A binder for this BLUF domain-containing protein from Gammaproteobacteria has to cover an exposed, largely hydrophobic sheet while accommodating the charged side chains and backbone polar groups around it. Structures and binding changes alike come from computation, not measurement.

The target sequence is: MPIRAVAYVSEAVQPWSREGIDAMVERAASFNVQAGVTGVLFFDGVRFLQYFEGPEDGTSAVYHRIQGSSYHQDLVELCRGSVGRRILPY

The starting binder, 65 residues long, is: MLKKLSKEEKIELARKIIKKIIKAFYEEGEDGPFYYDKDEEPDYPISPEEAKRILEEFLENLEKQ

Two binder helices lie across the sheet, and the loop between them follows the target's strand around R80. Each variant is compared with its parent, the best design so far.

F58→N, in the binder's second helix, reduces predicted binding. The phenylalanine rests against target F42, F43, D44 and R47 through L49, whereas the asparagine variant cannot be placed reliably. A small amide probably cannot replace so much nonpolar surface.

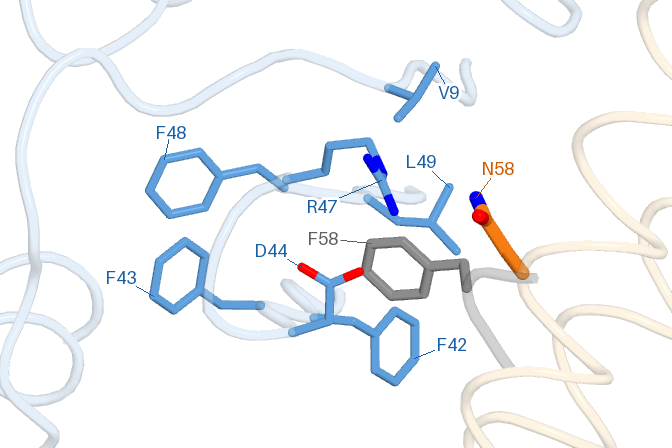
F58→N near target F42, R47 and L49, with the old side chain gray, the new one orange and target residues blue. In every panel, a dashed line is a polar contact in that particular model; the text goes by what most predictions agree on, which may be fewer bonds.

With A14→G/N61→E, computed binding goes down, and the docking becomes uncertain. A14, in the first helix, touches target F42, while N61, in the second, hydrogen-bonds to target D44. Glycine may loosen the helix and glutamate may repel D44, but their effects are not separated.

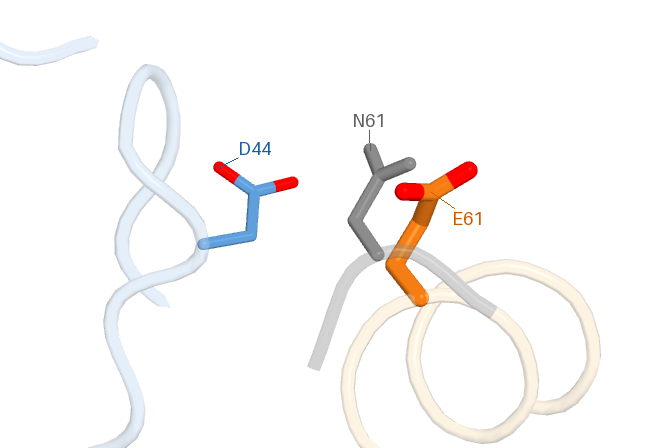
N61→E beside target D44.

L55→M/F58→I gives weaker predicted binding. In the parent, L55 meets target L49 and L78, one helical turn from F58. The variant has no dependable bound structure, suggesting that hydrophobicity alone is insufficient for this pair and that shape matters.

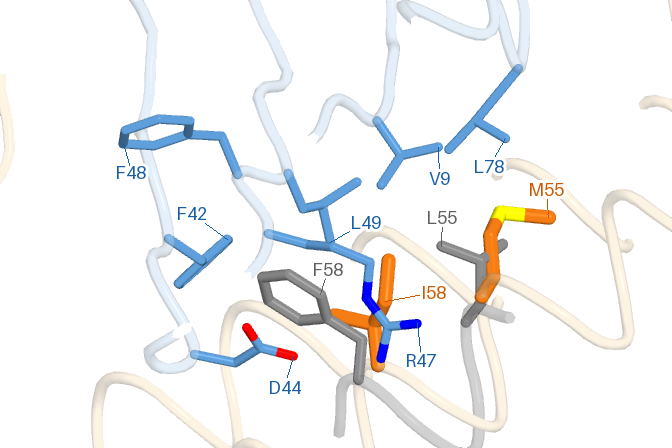
L55→M/F58→I among target F42, L49 and L78.

M1→W leaves predicted binding unchanged. The N-terminal methionine only grazes target Y90, while tryptophan settles against target N32, T38 and G39. These new contacts bring no evident gain, perhaps because the terminus is mobile.

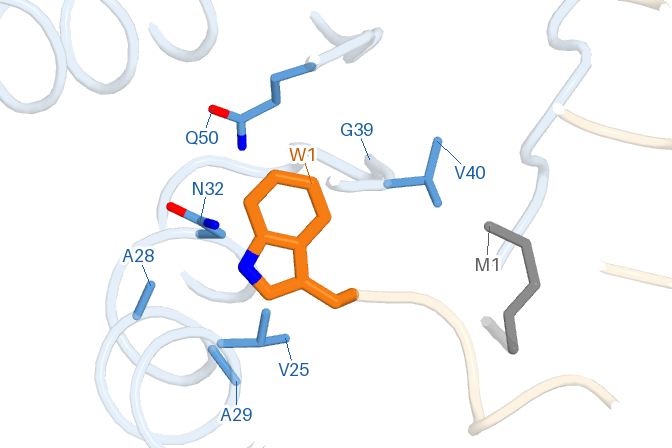
M1→W near target N32 and G39, with the old binder laid onto the new pose.

For L2→E/N61→M, predicted binding is reduced. The changes replace a leucine near the N-terminus that touches target V40 and the amide that bonds to target D44. No reliable placement emerges, and either loss could be responsible.

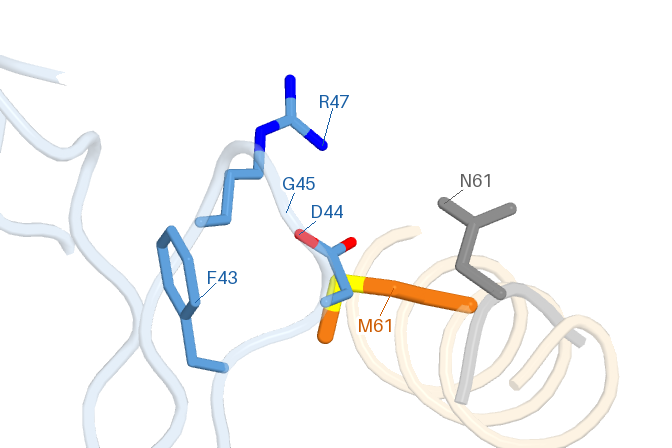
N61→M near target D44, with the variant laid onto the earlier design's pose.

N61→Y lowers computed binding. The parent's hydrogen bond to target D44 gives way to an uncertain complex. This change isolates the position and suggests that a compact polar group fits beside D44 better than a bulky ring.

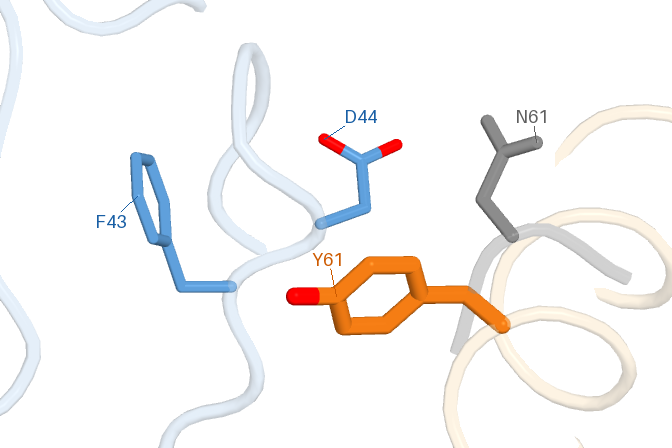
N61→Y beside target F43 and D44.

With K10→E/F34→L, predicted binding is improved, and this variant becomes the parent. In the first helix, K10 only skims target F42, whereas E10 lies against it and forms a salt bridge with target R18. In the connecting loop, leucine keeps the phenylalanine's contacts with target G81 and V83 but gives up A5 and C79. Binder L2 also leaves target V40. Charge pairing is a plausible source of the gain, though the changes arrive together.

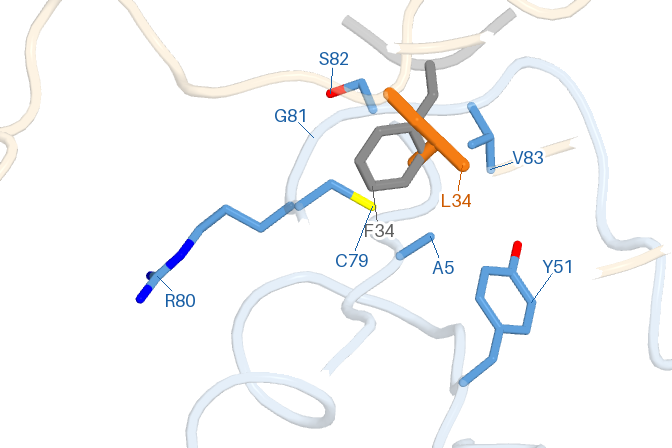
F34→L near target A5, C79, G81 and V83.

A14→T/L34→I weakens predicted binding. Threonine still touches target F42, and isoleucine keeps target V83 while exchanging G81 for Y51. The contacts offer no clear cause, although both new residues are β-branched, which could strain the helix or reshape the loop.

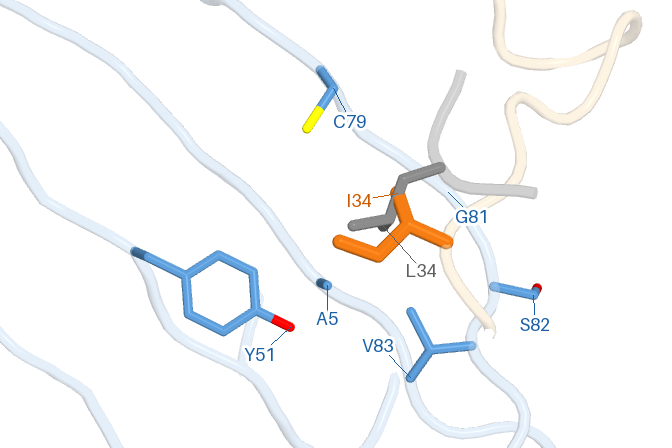
L34→I near target Y51, G81 and V83.

After I17→V/L34→F, computed binding stays about level. Valine in the first helix retains isoleucine's contacts with target F42 and Y51, and the restored phenylalanine reaches target A5, Y51, C79 and V83. Unless the changes offset each other, leucine at 34 is not essential to the earlier gain.

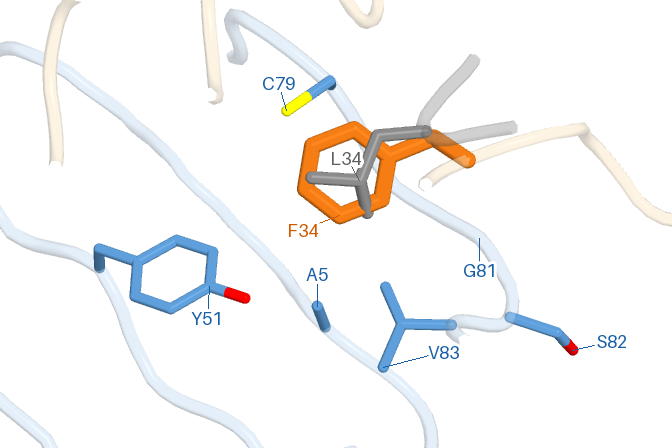
L34→F among target A5, Y51, C79 and V83.

Predicted binding is unchanged by K20→M. This first-helix lysine lies against target I87, and methionine keeps that contact and adds Y51. The nonpolar stem of lysine may already supply what the spot needs.

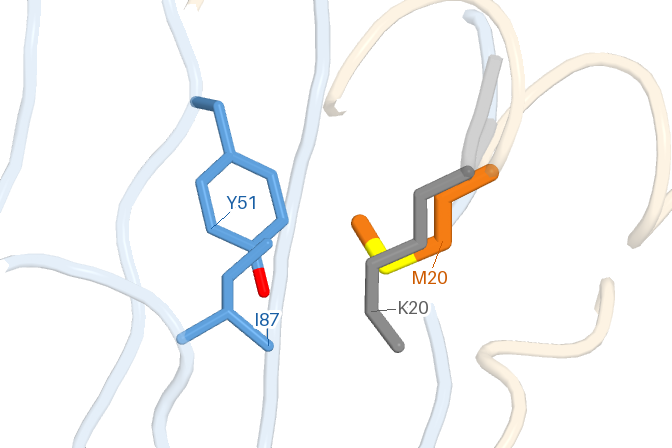
K20→M beside target Y51 and I87.

L55→E makes predicted binding weaker. Leucine spans target L49 and L78, but glutamate retains only L78. Placing a carboxylate among leucines probably costs both hydration and close packing.

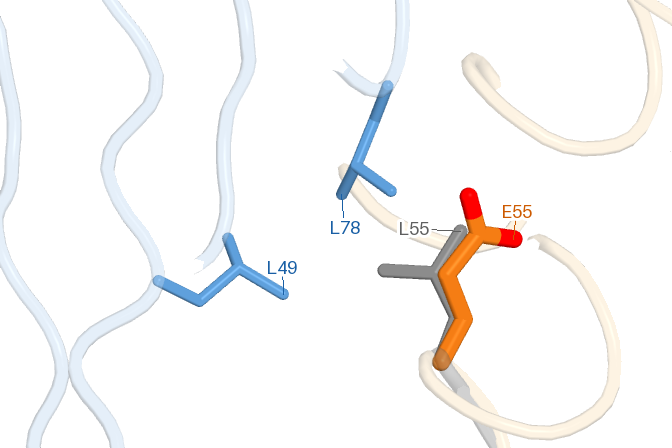
L55→E beside target L49 and L78.

Computed binding goes down with E10→F/D31→T. Phenylalanine still touches target F42 but cannot form the salt bridge to R18. In the loop, D31 brushes target G84 and R85, while threonine makes no lasting contact. The lost bridge is a likely contributor, though not isolated here.

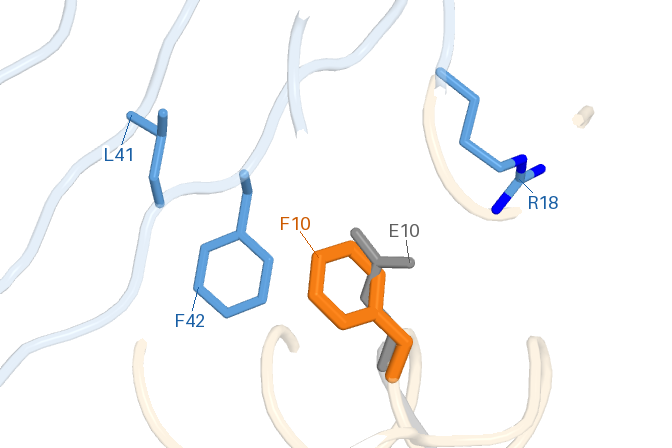
E10→F near target R18 and F42.

L34→E/L62→N reduces predicted binding. Glutamate loses leucine's hold on target G81 and V83 and only skirts that stretch. In the second helix, asparagine drops L62's light contact with target F42 through D44. Binder E10 also loses R18, and both E10 and L13 leave target F42, suggesting a wider disturbance.

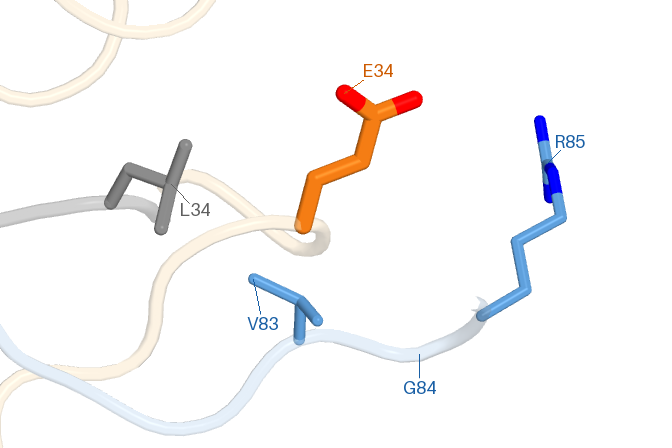
L34→E near target V83, G84 and R85, with the old binder laid onto the new pose.

L34→G/Y35→F produces no clear change in predicted binding. Glycine gives up the contacts with target G81 and V83 and only brushes L78 and C79. Its loop neighbour, previously loose beside target R80 and G81, now rests on C79 and forms a backbone hydrogen bond with G81. That rearrangement may compensate for the missing leucine.

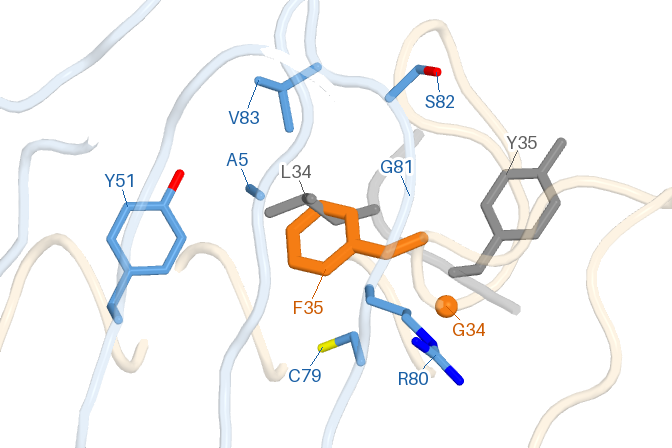
L34→G/Y35→F along target C79, G81 and V83.

With F25→R, predicted binding is much stronger, and the variant becomes the parent. The first-helix phenylalanine lies against target L78 and C79, whereas arginine hydrogen-bonds to the backbone of L78. In the loop, binder P42 gains target R80 and binder Y44 gains target E77 and L78, although binder D37 loses its salt bridge to target R4. Arginine may satisfy an exposed backbone carbonyl and help the loop settle along the strand.

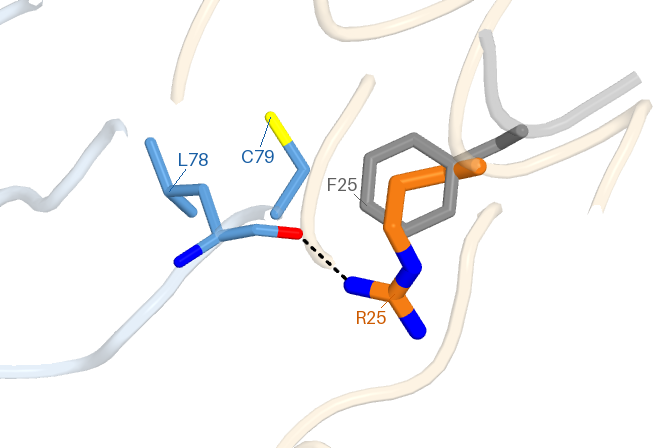
F25→R beside target L78 and C79.

Y36→I lowers computed binding. Both residues only graze target R80, but neighbouring binder L34 loses target C79 and binder Y35 loses target V83. The tyrosine may therefore support the loop's shape.

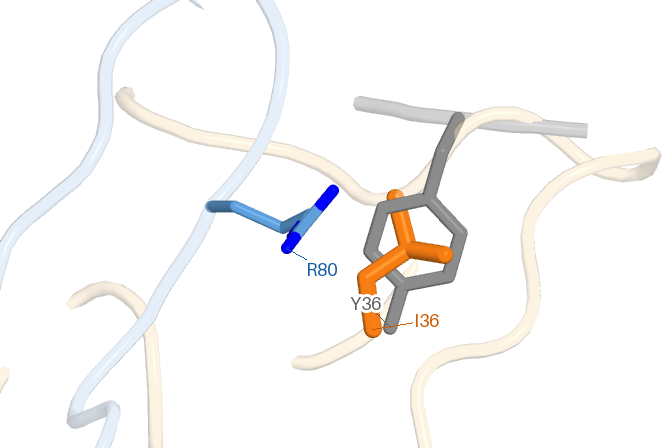
Y36→I near target R80.

Under Y36→I/I46→Y, predicted binding is reduced. Tyrosine at loop position 46 keeps isoleucine's contact with target V76 and adds L78, while binder L13 gains target L88. However, I36 remains peripheral, binder L34 again loses target C79, and binder K3 leaves target Y90. Since Y36→I is unfavorable alone, the effect of I46→Y remains unclear.

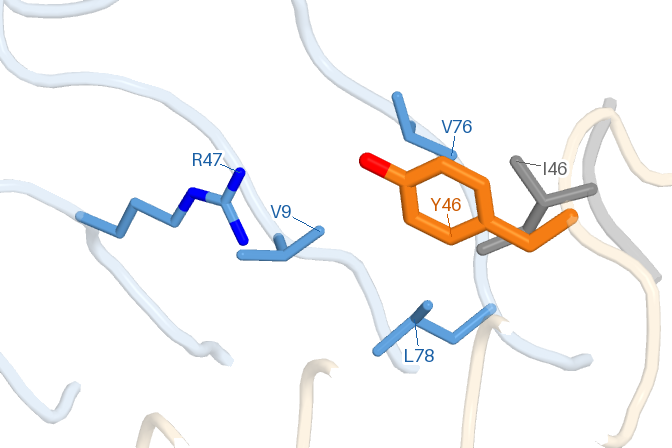
I46→Y near target V76 and L78.

E10→I gives weaker predicted binding. Isoleucine preserves the contact with target F42, but the salt bridge to R18 disappears. This single change supports the inference that the carboxylate contributes beyond simple packing.

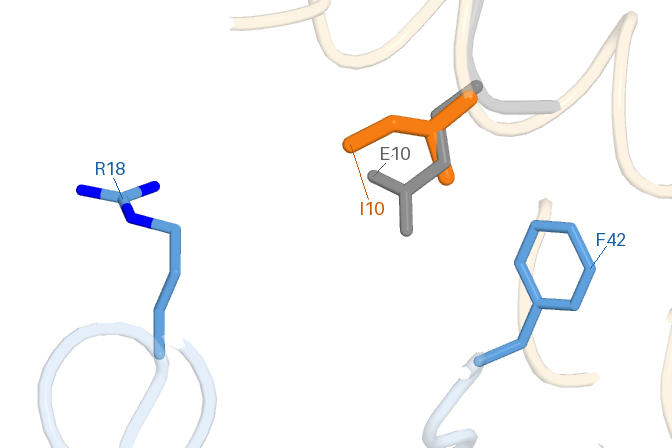
E10→I near target R18 and F42.

For E10→K/Q65→R, computed binding goes down. Lysine touches target F42 but replaces the salt bridge with a like charge near R18. At the C-terminus, arginine stays against target D44 without glutamine's hydrogen bond to its backbone, and binder K3 loses target Y90. The result fits the other replacements of E10, though Q65→R may contribute.

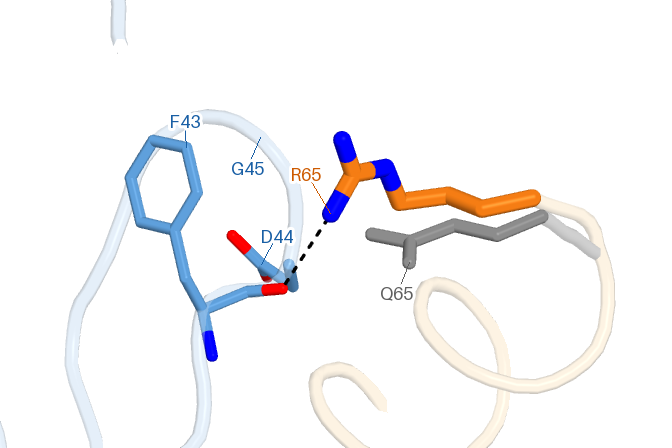
Q65→R near target F43, D44 and G45.

The best design carries K10→E/F25→R/F34→L, with a confidently modelled interface and much stronger predicted binding than the start: MLKKLSKEEEIELARKIIKKIIKARYEEGEDGPLYYDKDEEPDYPISPEEAKRILEEFLENLEKQ

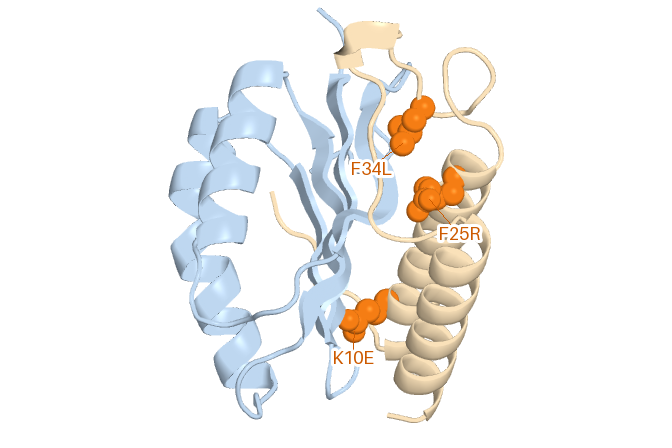
The final complex, with the target pale blue, the binder pale orange and side chains that differ from the start as orange spheres.

The predictions favor a hydrophobic centre with well-matched polar groups around it. Binder F58 supplies a broad aromatic surface beside target F42 and L49, and L55 covers target L49 and L78. Binder A14, I17, I18 and I21 extend this nonpolar face, although I18 and I21 are never varied. At the rim, the models prefer glutamate at 10 for target R18, asparagine at 61 for target D44, and arginine at 25 for the backbone of target L78, the change with the largest computed gain.

The loop appears to need a suitable shape along target V76 through V83, with tyrosine preferred to isoleucine at 36 and some freedom at 34. Extra hydrophobic contact at 1 or 20 brings no predicted benefit. The predictions argue against a small polar residue at 58, an acid at 55, a bulky ring at 61, and giving up the negative charge at 10.